Substitutions in a nanobody modelled against Mycoplasma ribonucleotide reductase

A tyrosine at the end of a helix, flanked by a leucine and a histidine, marked the site addressed here on ribonucleotide reductase from Mycoplasma. The target sequence may represent a single domain of the enzyme, and the binder was a nanobody (VHH) of 119 residues. All structures were predicted, and every effect came from comparing modelled interfaces, with nothing measured.

Target sequence: MLLAYISRTNNIQNIVNKLSLDAKSIINISDNPDLILEQDFCLLTYTDFLGQIPDIVLSFLSKNSLKLKAVAGSGNRNFGRNFCGAAKKIQELYHVPIVALFELSGDDESIRNFKEFLITH

Starting nanobody: QVQLVESGGGLVQPGGSLRLSCAASGSISSFIVMGWYRQAPGEQRESVASMTRDGGTNYADSVKGRFTISRDNAKNTVALQMNSLKPEDTAVYYCHAFEYARGRQSEYWGQGTQVTVSS

Residues were numbered sequentially along each chain, without an antibody numbering scheme. In the starting model, the binder's framework and CDR2 met target E92, L93, Y94 and H95. CDR2 also reached target S65, CDR1 rested on target L58 and Y94, and CDR3 covered target D55, L58 and K89. All substitutions were in the binder. Each mutant was built on and compared with the reference, meaning the best design up to that point.

The substitution Y100D replaced a CDR3 tyrosine that hydrogen-bonded to target D55 and lay against D55 and L58. The mutant ranked about level with the reference and was not kept. The aspartate still touched L58 but placed its negative charge near that of D55, while binder V33 gained contact with target L93. That this was tolerated suggested that the tyrosine's hydrogen bond contributed little.

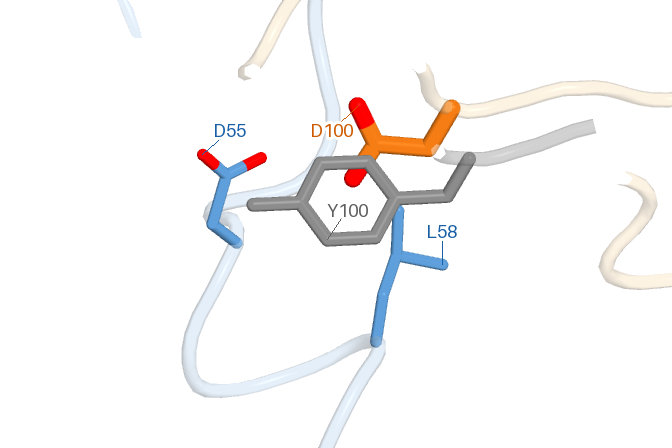
Y100D beside target D55 and L58, with the old side chain in gray, the new one in orange and target residues in blue. Dashes in these pictures mark polar contacts in a single prediction; a bond that most other predictions lack is treated as absent in the text.

In CDR2, N58S shortened an asparagine that rested against target Y94 and H95. This was computed to be highly favorable, and the mutant became the reference. The serine formed hydrogen bonds to the Y94 backbone and to H95, with which it stayed in close contact. Binder S47 added a backbone hydrogen bond to H95 and contact with target E92, and V33 reached target L93. A short hydroxyl side chain probably fitted these polar groups better than the amide had, letting the neighboring framework settle closer.

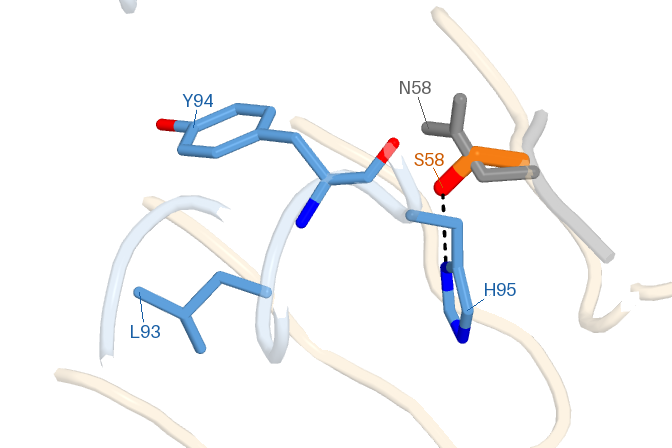
N58S with target L93, Y94 and H95.

V33L and S50K were introduced together. The CDR1 valine had touched target L93 and Y94, and the CDR2 serine had hydrogen-bonded to the L93 backbone. The pair ranked far worse and was discarded. No binding arrangement could be predicted with confidence, so new contacts could not be assigned. Both side chains had grown and may have crowded the end of the target helix, but their effects were not separable.

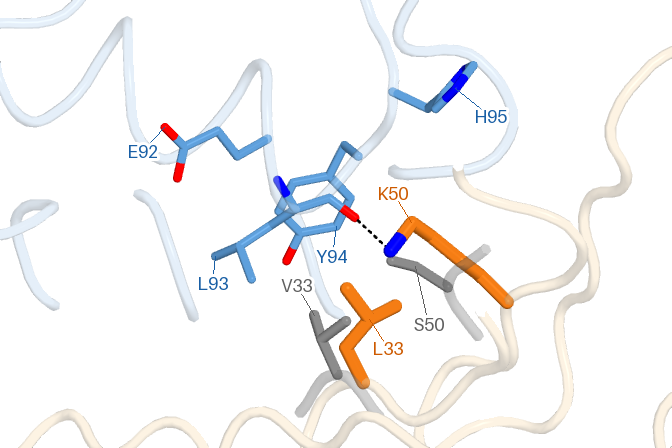
V33L and S50K with target E92, L93, Y94 and H95.

Y100L exchanged the tyrosine that contacted target D55 and L58 for an aliphatic residue. The change was expected to help and was carried forward. Leucine lay against D55 without a hydrogen bond. In CDR2, binder T52 packed against target S65, and binder D54 gained contact with target S62 and a hydrogen bond to the S65 backbone, although V33 lost target L93. The shape of leucine may have let the whole binding face seat better.

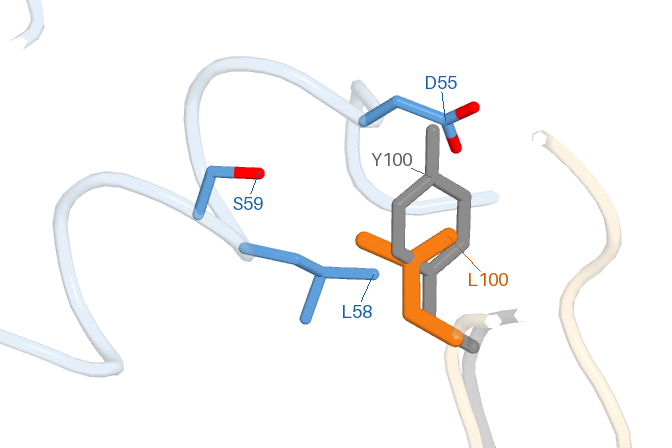
Y100L near target D55, L58 and S59.

S50L put a hydrophobic side chain in place of the serine bonded to the backbone of target L93. It was computed to be strongly unfavorable and was dropped. As with the mutant containing K50, the model could not place the nanobody reliably. A single substitution here was thus enough to unsettle the predicted complex, probably because the position needed a small residue able to bond to the backbone.

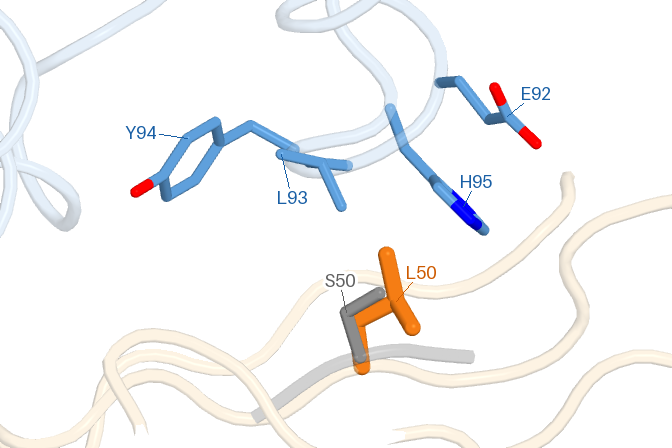
S50L with target E92, L93, Y94 and H95.

With L100R, a positive charge replaced the leucine resting on target D55. The mutant ranked much worse, and leucine was retained. Arginine did form a salt bridge with D55, and binder V33 and S58 gained contact with target L93 and Y94, respectively. However, binder Y37 no longer packed against target E92, T52 lost its packing on target S65, and D54 lost its bond to the S65 backbone. The long side chain appeared to shift the binder, at a cost the ion pair did not repay.

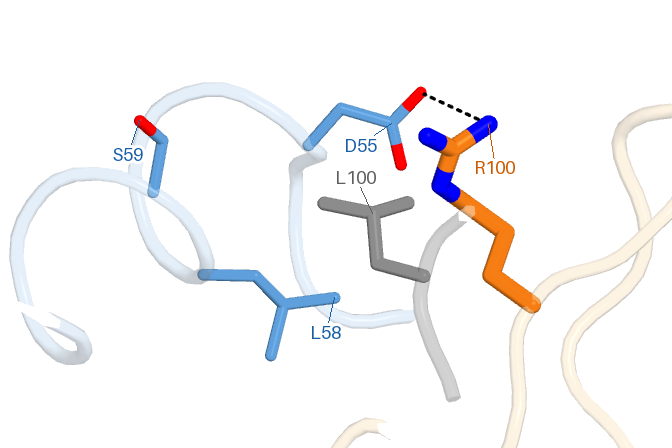
L100R near target D55, L58 and S59.

Another mutant combined Y59S in CDR2 with S106T in CDR3. The tyrosine had only grazed target H95, and the serine had no consistent contact with the target. Together they were computed to be favorable, and both entered the reference. Neither new residue engaged the target more than its predecessor, but binder I32 gained contact with target S62, and D54 bonded to the backbone of target N64. Any benefit was presumably indirect.

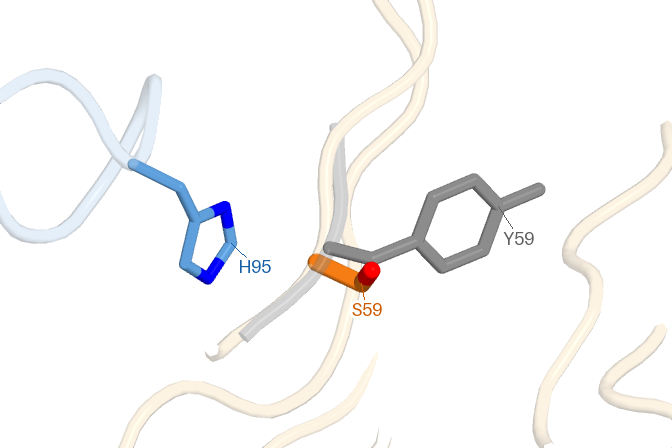
Y59S beside target H95.

S59Y restored tyrosine where the binder's serine skimmed target H95, leaving T106 in place. The ranking was essentially unchanged, and serine stayed. Tyrosine again made only marginal contact with H95. This pointed to S106T as the source of the preceding gain, although the contacts did not explain how.

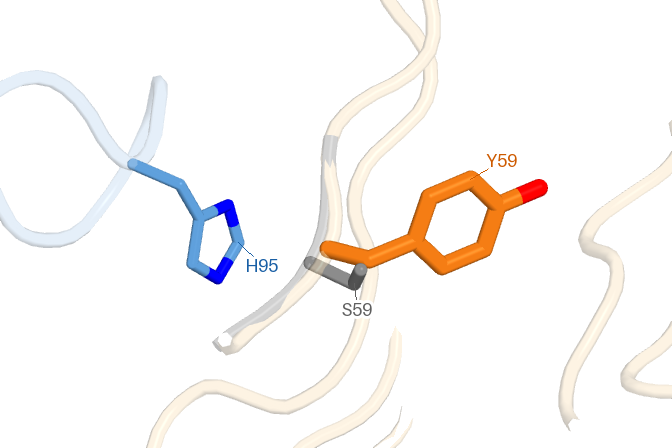
S59Y beside target H95.

S59A removed the hydroxyl from the same serine at the edge of target H95. It was expected neither to help nor to hurt and was not adopted. Alanine brushed H95 just as lightly, so the hydroxyl seemed dispensable.

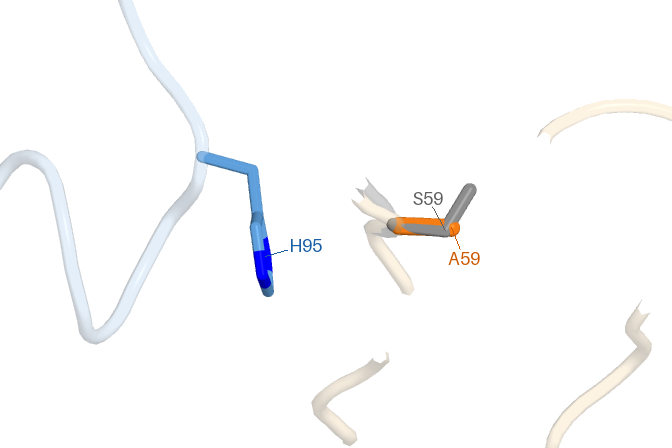
S59A beside target H95.

S59G was paired with L100T, altering both the serine near target H95 and the leucine on target D55. This mutant ranked worse and was set aside. Glycine remained barely in touch with H95, and threonine contacted target L58 instead of D55. Binder V33 gained target L93, but I32 lost target S62, and D54 lost its bonds to the backbone of target N64 and S65. Since position 59 had tolerated other residues, the shorter side chain at 100 was the likelier cause, though added flexibility from glycine could not be excluded.

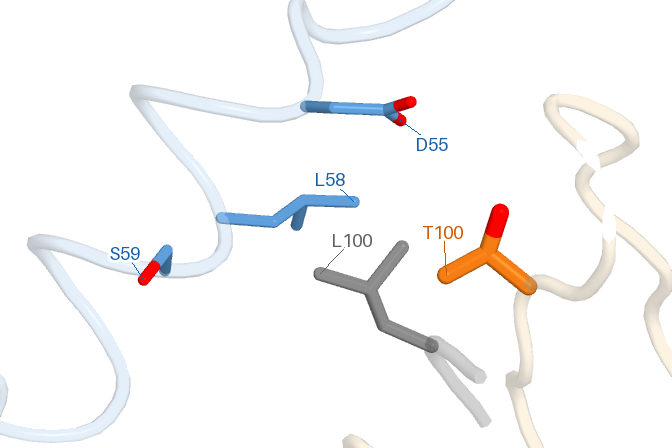
L100T near target D55, L58 and S59.

L100V, made alone, shortened the leucine on target D55 while keeping it hydrophobic. The computed effect was strongly unfavorable, and the reference stood. Valine left D55 and scarcely reached target L58. Binder I32 again lost target S62, and D54 its bond to the target S65 backbone. Hydrophobicity was evidently not sufficient: valine, which like threonine branches next to the backbone, probably lacked the reach and shape of leucine.

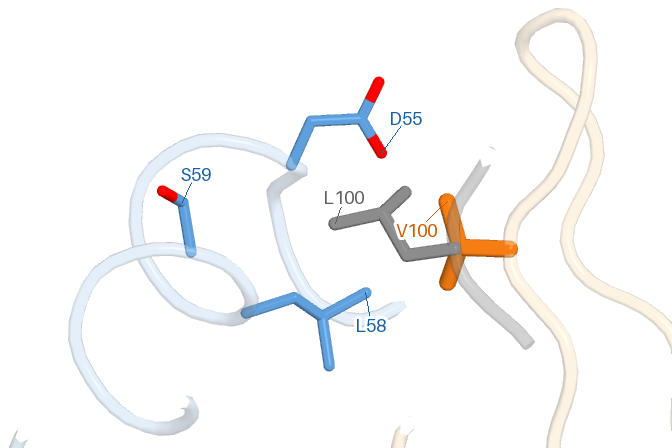
L100V near target D55, L58 and S59.

I32E and D54N were then combined. The CDR1 isoleucine had lain against target L58 and S62. The CDR2 aspartate had touched target S62 and K63 and hydrogen-bonded to S65 and to the backbone of N64 and S65. The combination was expected to hurt substantially and was rejected. Glutamate only grazed L58 and S62, while asparagine kept contact with S62 alone, bonding to its backbone. Binder T52 lost target S65 and Y37 lost its packing on target E92, despite new contacts of V33 with target L93 and S58 with target Y94. A charge beside L58 and the loss of a carboxylate suited to backbone NH groups were both plausible causes.

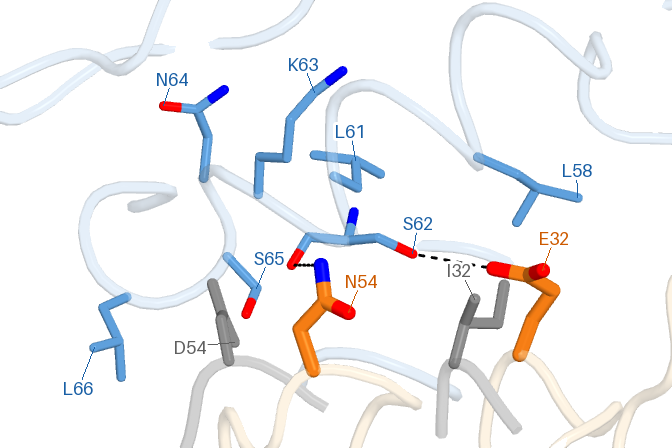
I32E and D54N with target L58 and the stretch from L61 to L66.

S59V placed a branched hydrophobic residue at the serine bordering target H95. Its computed effect was neutral, and it was not retained. Valine also barely met H95, consistent with a peripheral position.

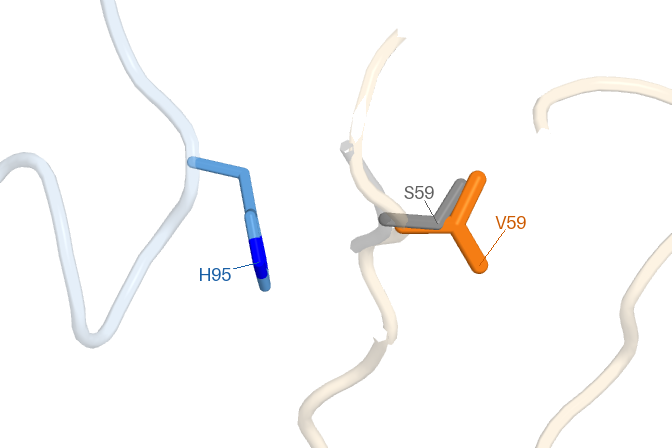
S59V beside target H95.

T52S removed a methyl group from the CDR2 threonine that hydrogen-bonded to target S65 and packed against S65 and Y94. The mutant ranked better and became the reference. Serine made only light contact with target L61, S62, S65 and Y94, so its own interactions did not account for the gain. The smaller side chain may have given the rest of the loop room to approach the helix.

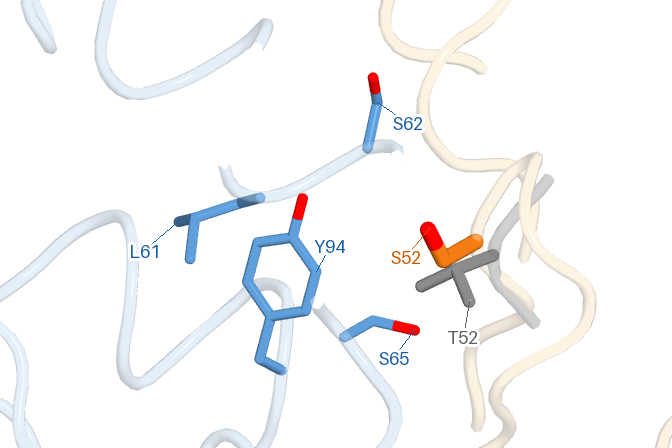
T52S among target L61, S62, S65 and Y94.

S52G and D54N together changed that lightly touching serine and the aspartate bonded to target S62, N64 and S65. They were computed to be very unfavorable and were not kept. Glycine had no steady contact, asparagine merely skimmed target S62 and K63, and binder R53 lost a hydrogen bond to S62. Both mutants containing N54 had lost the bonds to N64 and S65, which suggested a need for aspartate, but D54N was never tested alone.

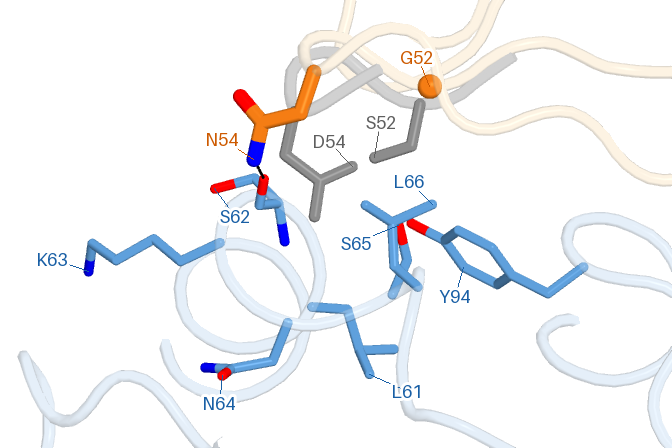
S52G and D54N with target L61 through L66 and Y94.

I32G deleted the side chain that covered target L58 and S62. It was expected to hurt severely, so isoleucine remained. Glycine made no lasting contact, and although binder L100 now touched L58, this did not compensate. The isoleucine probably supplied important nonpolar packing against the helix.

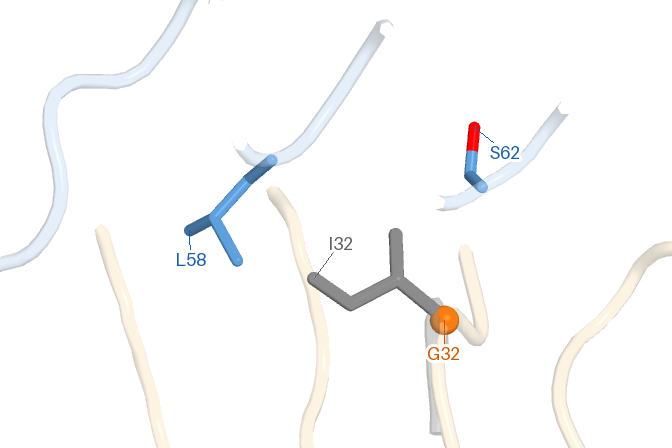
I32G with target L58 and S62.

S58D was combined with L100Y. The serine had hydrogen-bonded to target H95 and the Y94 backbone, and the leucine had rested on target D55. The mutant ranked far below the reference and was discarded. Aspartate touched H95 but made neither hydrogen bond, and tyrosine lay against target D55 and L58. Binder S47 lost its packing and backbone bond to H95, and I32 lost target S62, while V33 gained target L93 and S52 bonded to target S65. Both substitutions undid earlier gains, so both may have contributed.

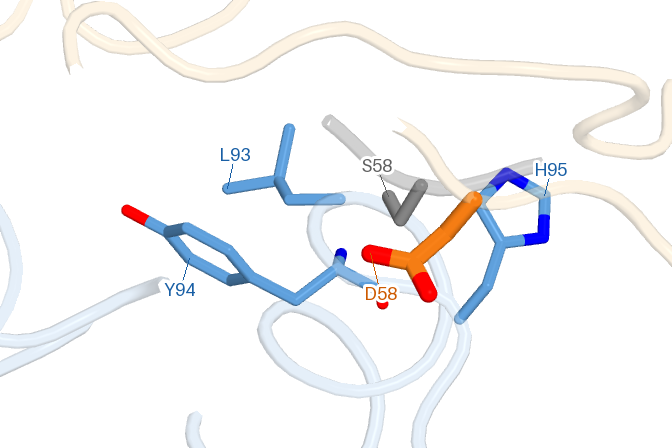
S58D with target L93, Y94 and H95.

The best design overall carried T52S, N58S, Y59S, Y100L and S106T. It ranked far better than the starting nanobody, and its interface was predicted with confidence.

Final nanobody: QVQLVESGGGLVQPGGSLRLSCAASGSISSFIVMGWYRQAPGEQRESVASMSRDGGTSSADSVKGRFTISRDNAKNTVALQMNSLKPEDTAVYYCHAFELARGRQTEYWGQGTQVTVSS

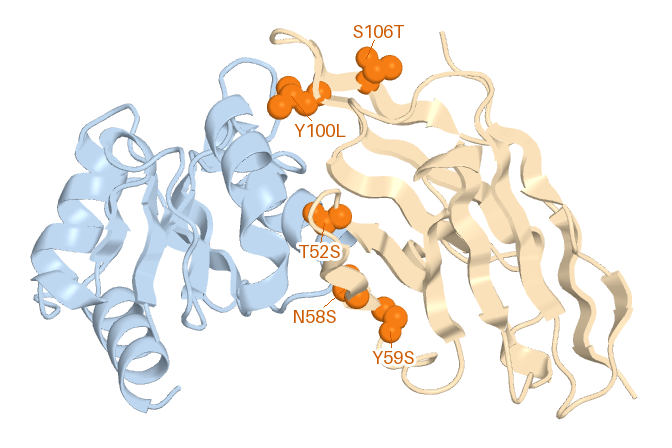
The final complex, with the target in pale blue, the binder in pale orange and side chains differing from the start as orange spheres.

Overall, the predictions favored small hydroxyl side chains at binder positions 47, 50 and 58, bonding to the backbone and histidine of the target's E92–H95 segment. Along the target helix from D55 to S65, they favored isoleucine at 32 against L58 and S62, leucine at 100 against D55, a small serine at 52, and probably aspartate at 54 for the backbone of N64 and S65. The modelled interface also rested on residues that were never varied: binder Y37 on target E92, R53 on S62, F98 on L58, K89 and L93, Q105 on Q52, I53, D55 and L58, and E107 in a salt bridge with K89. Position 59 was permissive, and threonine at 106 appeared to help indirectly. The predictions argued against bulk at 50, removal of the side chain at 32, and valine at 100, and against arginine at 100 even though it paired with target D55.